Student: A loop histidine with two arginines nearby marks this site on a bacterial DUF433 domain-containing protein. The target sequence is: MIESRTLEGLISKDPQIHNGRPTIAGTGNTVRAIAIMYKQGLTPEEITVELPLSLAQVYAALTYYHLNTDEIEADIRRDSEAELKEKYGRSING

The binder is a nanobody, starting from: EVQLVESGGGVVQPGGSLRLSCAASGFALSNAIMYWYRQAAGIERELIASINFIGRTSYVDSVKGRFTISRDNSENTMYLQMNSLRAEDTGLYYCTAIHLIREGDSTDTATYWGQGTLVTVSS

Structure prediction before any mutation:
Amino acid sequence: MIESRTLEGLISKDPQIHNGRPTIAGTGNTVRAIAIMYKQGLTPEEITVELPLSLAQVYAALTYYHLNTDEIEADIRRDSEAELKEKYGRSING
Amino acid sequence: EVQLVESGGGVVQPGGSLRLSCAASGFALSNAIMYWYRQAAGIERELIASINFIGRTSYVDSVKGRFTISRDNSENTMYLQMNSLRAEDTGLYYCTAIHLIREGDSTDTATYWGQGTLVTVSS
């Protein structure tokens, strides 16, 4: 029997997956990766071709991004600064 | 190992030109979105130009018509042609890549930065 589905639970934060970063539930596909693809001009339909996801999953990720834009953008920036420190030894006060 | 190595910076007079290069290794530029940022002393880094997966470009207003971003996928290198340079263009220029990483049913991003190349426009 098929019942109407809700939007609840389409996005999850699991500490064991990408350090708790928002992902499409049941996958390791992060909201920030979907947001980057979208911002660079891919349509939701094109994103489903690049990643084996449904349109519902893609729209859920984009909805989450628009509801939490500042936090997702900060996560993208924070990760790159940490990588610079690790790779090149740069320090803010150094 | 992923690296982005900028080159082509130097000292130039106002009105002069420079061509910056960003050589990438460890990933293909065709799988990334590439950016140029600059940072003047005491100021936050400023995004100045970008080129996406399909070659579409974007520029901040202060460099439009003077700077041109491009890439050569066969040499895995991105470029910034800077013409009509002004004193306010002085700063440290960084290339940046956002690379999509896919492993099975997992997709995330990685952001890479170069170390920067210094451009000085003498007054």
């Amino acid at each position: 029997m098929i019942e109407s589905r809700t939007l609840e639970g389409l996005i999850s934060k699991d500490p064991q997956i990408h350090n708790g970063r928002p992902t499409i539930a049941g996958t390791g596909n992060t909201v920030r990766a979907i947001a980057i693809m979208y911002k660079q001009g891919l349509t939701p339909e094109e994103i489903t071709v690049e990643l084996p996801l449904s349109l519902a999953q893609v729209y859920a990720a984009l909805t989450y991004y628009h509801l939490n834009t500042d936090e997702i953008e900060a996560d993208i920036r924070r990760d790159s600064e940490a990588e610079l420190k690790e790779k090149y030894g740069r320090s803010i006060n150094g | 190992e992923v690296q982005l190595v900028e080159s082509g910076g130097g000292v130039v007079q106002p009105g002069g030109s420079l061509r910056l290069s960003c050589a990438a290794s460890g990933f293909a530029l065709s799988n990334a979105i590439m950016y140029w940022y600059r940072q003047a002393a005491g100021i936050e880094r400023e995004l100045i130009a970008s080129i996406n997966f399909i070659g579409r470009t974007s520029y901040v207003d202060s460099v439009k018509g003077r700077f041109t971003i491009s890439r050569d996928n066969s040499e895995n290198t991105m470029y910034l042609q800077m013409n009509s340079l002004r004193a306010e263009d002085t700063g440290l220029y960084y290339c940046t890549a956002i690379h999509l990483i896919r492993e099975g049913d997992s997709t995330d991003t990685a952001t890479y930065w170069g170390q920067g190349t210094l451009v000085t426009v003498s007054s």

How do they meet?

Tutor: Every structure and outcome here is a computational prediction, not a measurement. Numbering runs sequentially along each chain, with no antibody scheme. The binder's CDR3 loop follows target residues T27 to T30 and reaches that histidine, H18. CDR1 and CDR2 lie around the target's Q40, and the framework meets the helix carrying S80 and L84.

Student: What does D to G at binder position 108 do?

Tutor: It is computed to be strongly unfavorable. D108, in CDR3, hydrogen-bonds to the target's H18 and T30 and forms salt bridges with R21 and R32. Glycine has no side chain to serve these partners, and no reliable binding pose emerges.

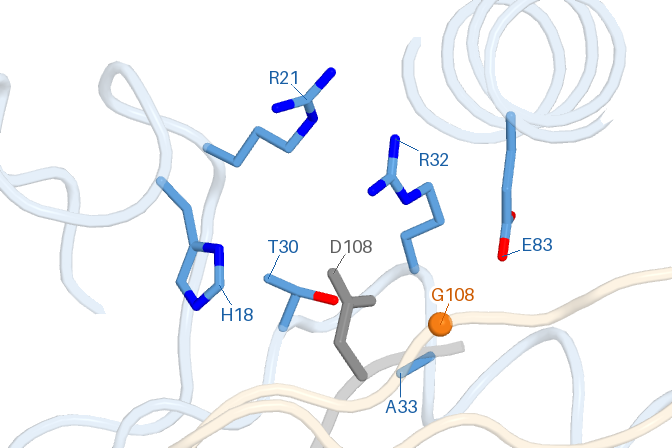
D to G at position 108, with the old side chain gray, the new residue orange, and target H18, R21, T30 and R32 blue. Dashes in these pictures mark polar contacts in a single prediction; a bond that most other predictions lack is treated as absent in the text.

Student: And L to S at position 100 with S to L at position 106?

Tutor: That pair is computed to be very unfavorable, with no trustworthy pose. In CDR3, L100 rests on the target's M37, while S106 hydrogen-bonds to H18 and lies against G28. Lost hydrophobic contact or added bulk could be responsible.

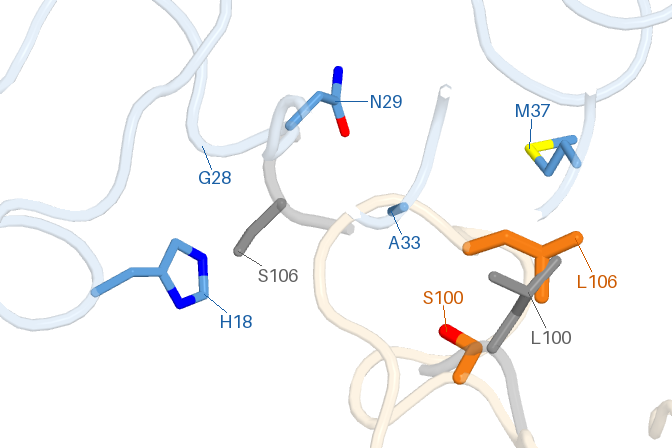
L to S at position 100 and S to L at position 106, overlaid on the earlier pose, near target H18, G28 and M37.

Student: How about D to Q at position 108?

Tutor: The computed effect is strongly unfavorable, and the binder's placement is uncertain. Glutamine can hydrogen-bond but is longer and neutral, suggesting that the target's arginines favor aspartate's charge or compact shape.

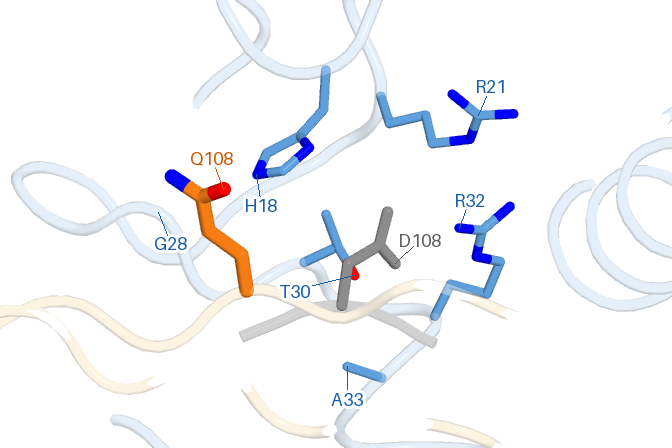
D to Q at position 108, beside target H18, R21 and R32.

Student: Y to G at position 112?

Tutor: This mutation is computed to be unfavorable. The CDR3 tyrosine leans on the target's E83, and without it the pose is unresolved. Glycine may also loosen the base of the loop.

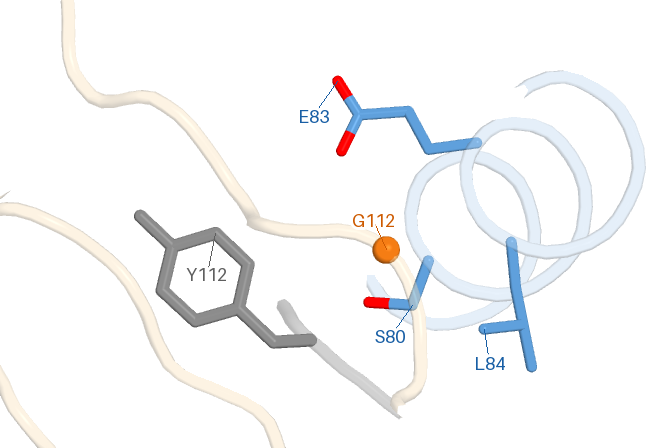
Y to G at position 112, near target S80, E83 and L84.

Student: What about D to Y at position 108 plus Y to K at position 112?

Tutor: Together they are computed to be highly unfavorable, leaving no dependable pose. Losing the aspartate probably contributes, given its single mutations, but lysine's share is unknown.

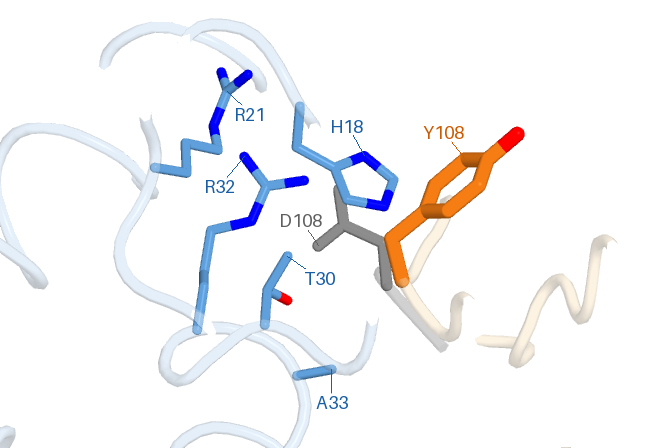
D to Y at position 108, among target H18, R21 and R32.

Student: S to G at position 106?

Tutor: It is computed to be roughly neutral, so the start remains the working design. Glycine only grazes the target's G28 and N29, and the binder's R102 loses its salt bridge to E50. However, binder E103 takes over the hydrogen bond to H18, which may compensate.

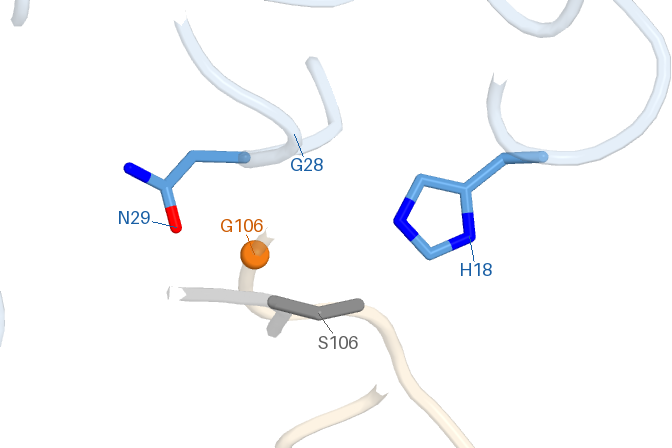
S to G at position 106, beside target H18, G28 and N29.

Student: What happens with F to I at position 53?

Tutor: This is computed to be strongly favorable and gives the new working design. In CDR2, phenylalanine touches the target's L42, whereas isoleucine contacts both L42 and E50. The smaller, branched side chain seems to fit better. Binder Y112 loses contact with E83, so that contact looks dispensable.

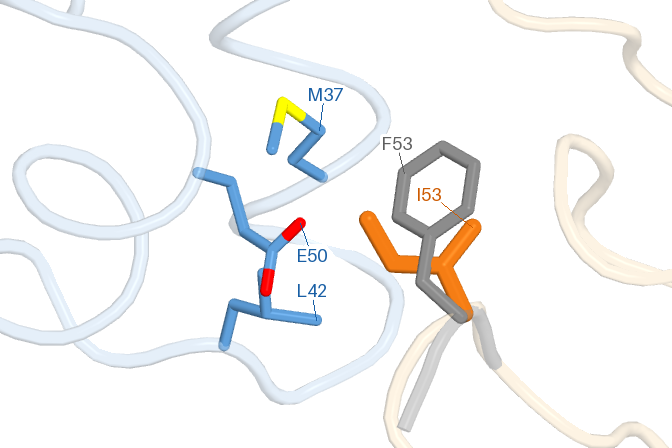
F to I at position 53, with the old binder overlaid on the new pose, near target M37, L42 and E50.

Student: Y to E at position 35 with T to A at position 107?

Tutor: The computed result is about even, and neither is kept. In CDR1, position 35 trades a hydrogen bond with the target's Q40 for a salt bridge with R77. In CDR3, A107 loses threonine's side-chain bond to N29 but retains backbone bonds to N29 and T30. The pose shifts and binder I53 leaves L42 and E50, so gains may offset losses.

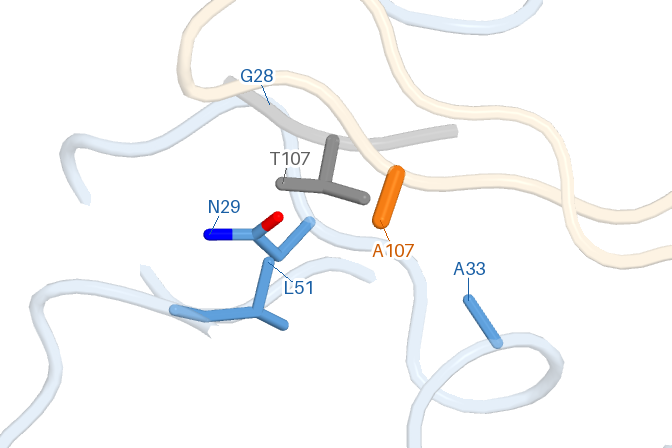
T to A at position 107, near target G28, N29 and L51.

Student: And S to T at position 106?

Tutor: That is computed to be unfavorable. Threonine still touches the target's G28 but loses serine's hydrogen bonds to H18 and the G28 backbone. Since glycine is tolerated, the extra methyl may be awkward here, and no other residue steps in at H18.

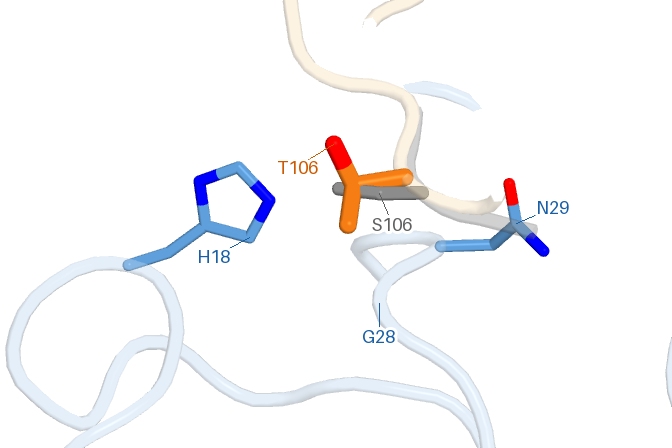
S to T at position 106, beside target H18 and G28.

Student: S to E at position 106 with T to Q at position 107?

Tutor: This design is computed to be very unfavorable and cannot be placed reliably. The original small residues hydrogen-bond closely along the target's G28 to T30, where longer side chains plausibly lack room.

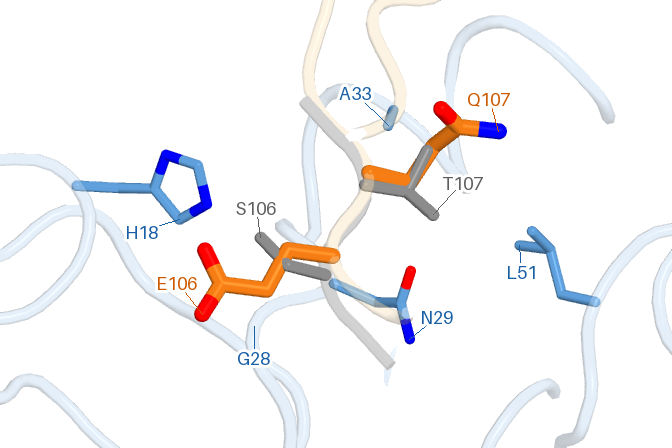
S to E at position 106 and T to Q at position 107, near target H18, G28 and N29.

Student: How does T to I at position 109 fare?

Tutor: It is computed to be favorable and joins the working design. This CDR3 residue gives up a side-chain hydrogen bond to the target's R32 and contact with I36, and now nestles against R32, A33 and I76. Hydrophobic packing apparently outweighs those losses, and that of binder D108's salt bridge to R21.

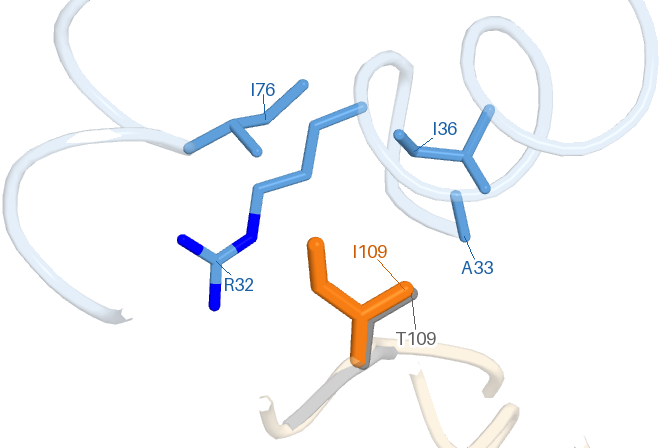
T to I at position 109, among target R32, A33, I36 and I76.

Student: N to Q at position 52?

Tutor: The mutation is computed to be strongly unfavorable. N52, in CDR2, hydrogen-bonds to the target's Q40 backbone and touches L42. Glutamine holds no lasting contact, and neighboring I53 loses L42 and E50. One extra methylene seems to unsettle the patch.

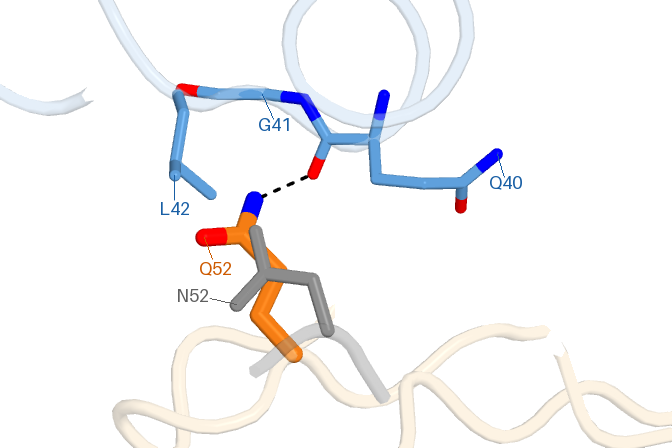
N to Q at position 52, near target Q40, G41 and L42.

Student: What about I to T at position 98?

Tutor: Its computed effect is unfavorable. Either CDR3 residue touches the target's I36, but the pose moves, and binder Y35 and S50 lose hydrogen bonds to Q40. The larger, nonpolar isoleucine may help hold the binder's orientation.

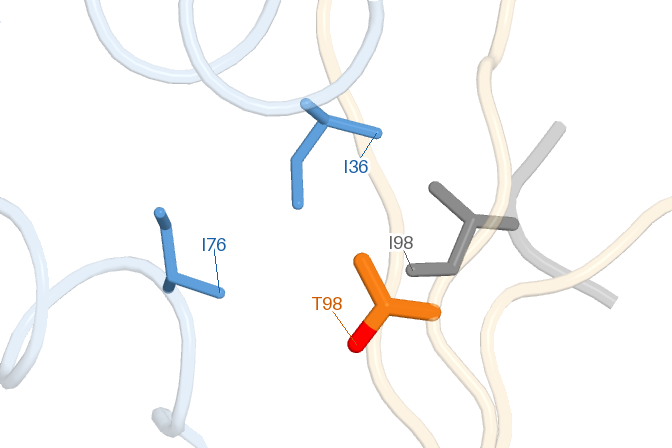
I to T at position 98, beside target I36 and I76.

Student: R to N at position 56 with D to Y at position 108?

Tutor: The combination is computed to be highly unfavorable, with no credible pose. It removes the charges behind two salt bridges, from CDR2's R56 to the target's E46 and from D108 to the target's R32. The cost of changing R56 alone is unknown.

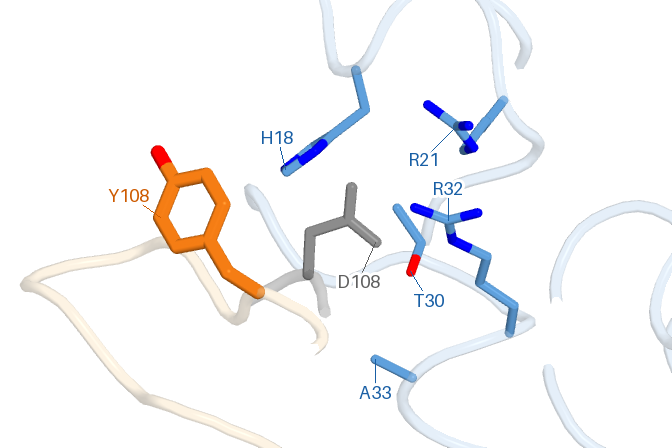
D to Y at position 108, near target H18, T30 and R32.

Student: And L to Y at position 100 with D to Y at position 108?

Tutor: This too is computed to be very unfavorable, and the pose is unsettled. It replaces the binder's partners for target M37 and R32. Every design lacking D108 fares badly, so this says little about a ring at position 100.

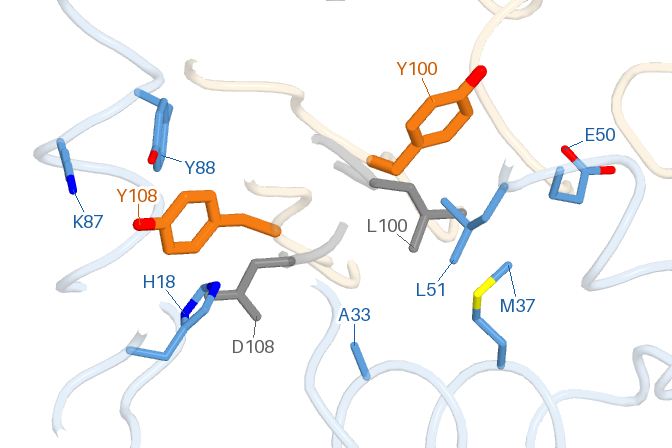
L to Y at position 100 and D to Y at position 108, with target H18, A33 and M37.

Student: I to E at position 53?

Tutor: Glutamate here is computed to be unfavorable. Contact with the target's L42 and E50 gives way to a faint brush with Q40 as the binder shifts. A carboxylate probably suits neither the nonpolar leucine nor the acidic E50.

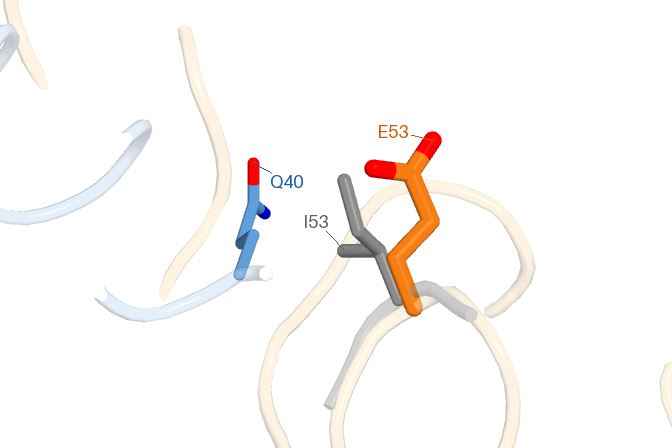
I to E at position 53, with the old binder overlaid on the new pose, near target Q40.

Student: I to F at position 53 with I to V at position 109?

Tutor: That pair is computed to be strongly unfavorable. F53 touches the target's M37 and L42 but not E50, while V109 contacts I36 instead of I76. The earlier single mutation at position 53 implicates phenylalanine, though valine may contribute.

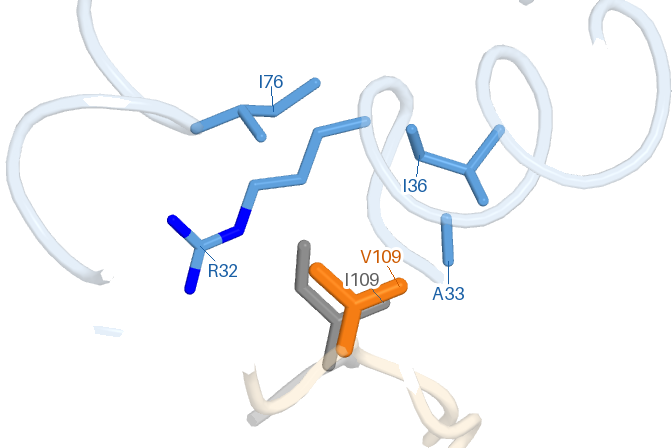
I to V at position 109, among target R32, A33, I36 and I76.

Student: I to L at position 54 with L to F at position 100?

Tutor: These are computed to be favorable, and both are kept. In CDR2, L54 retains the target's L42 and adds E46. F100 extends from M37 onto A33 and I36, while binder I33 loses contact with I36. Broader packing may explain the gain, but neither mutation can be credited alone.

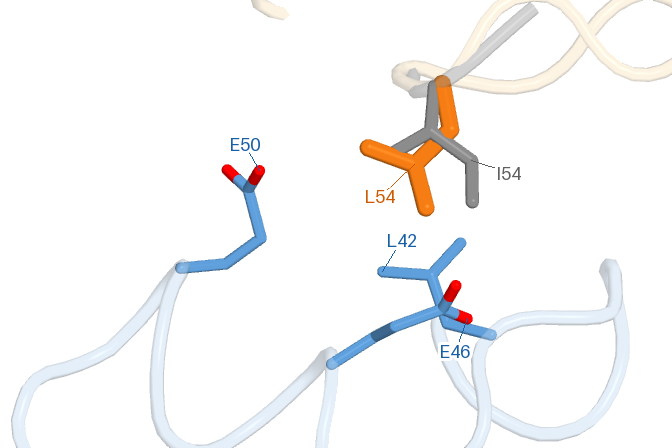
I to L at position 54, near target L42, E46 and E50.

Student: Which design is best overall?

Tutor: The one carrying I53, L54, F100 and I109. It is computed to be far more favorable than the start, with a confidently predicted interface: EVQLVESGGGVVQPGGSLRLSCAASGFALSNAIMYWYRQAAGIERELIASINILGRTSYVDSVKGRFTISRDNSENTMYLQMNSLRAEDTGLYYCTAIHFIREGDSTDIATYWGQGTLVTVSS

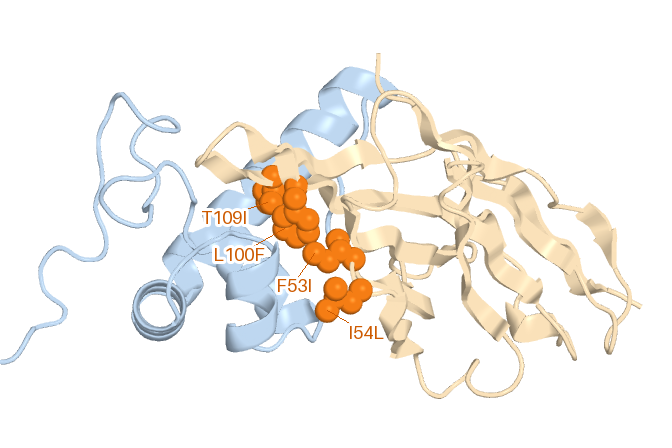
The final complex, with the target pale blue, the binder pale orange, and side chains differing from the start as orange spheres.

Student: So what does this target want from a binder?

Tutor: The predictions favor aspartate at binder position 108, facing the target's H18, R21 and R32, and small residues at 106 and 107, where CDR3 follows the target's backbone. They favor hydrophobic side chains over the target's A33, I36, M37 and I76: isoleucine at 98 and 109, and phenylalanine at 100, at least alongside leucine at 54. Around the target's Q40 and L42, they prefer asparagine at 52 and isoleucine at 53. They disfavor replacing D108, enlarging 106, lengthening 52, threonine at 98, glycine at 112, and phenylalanine or glutamate at 53.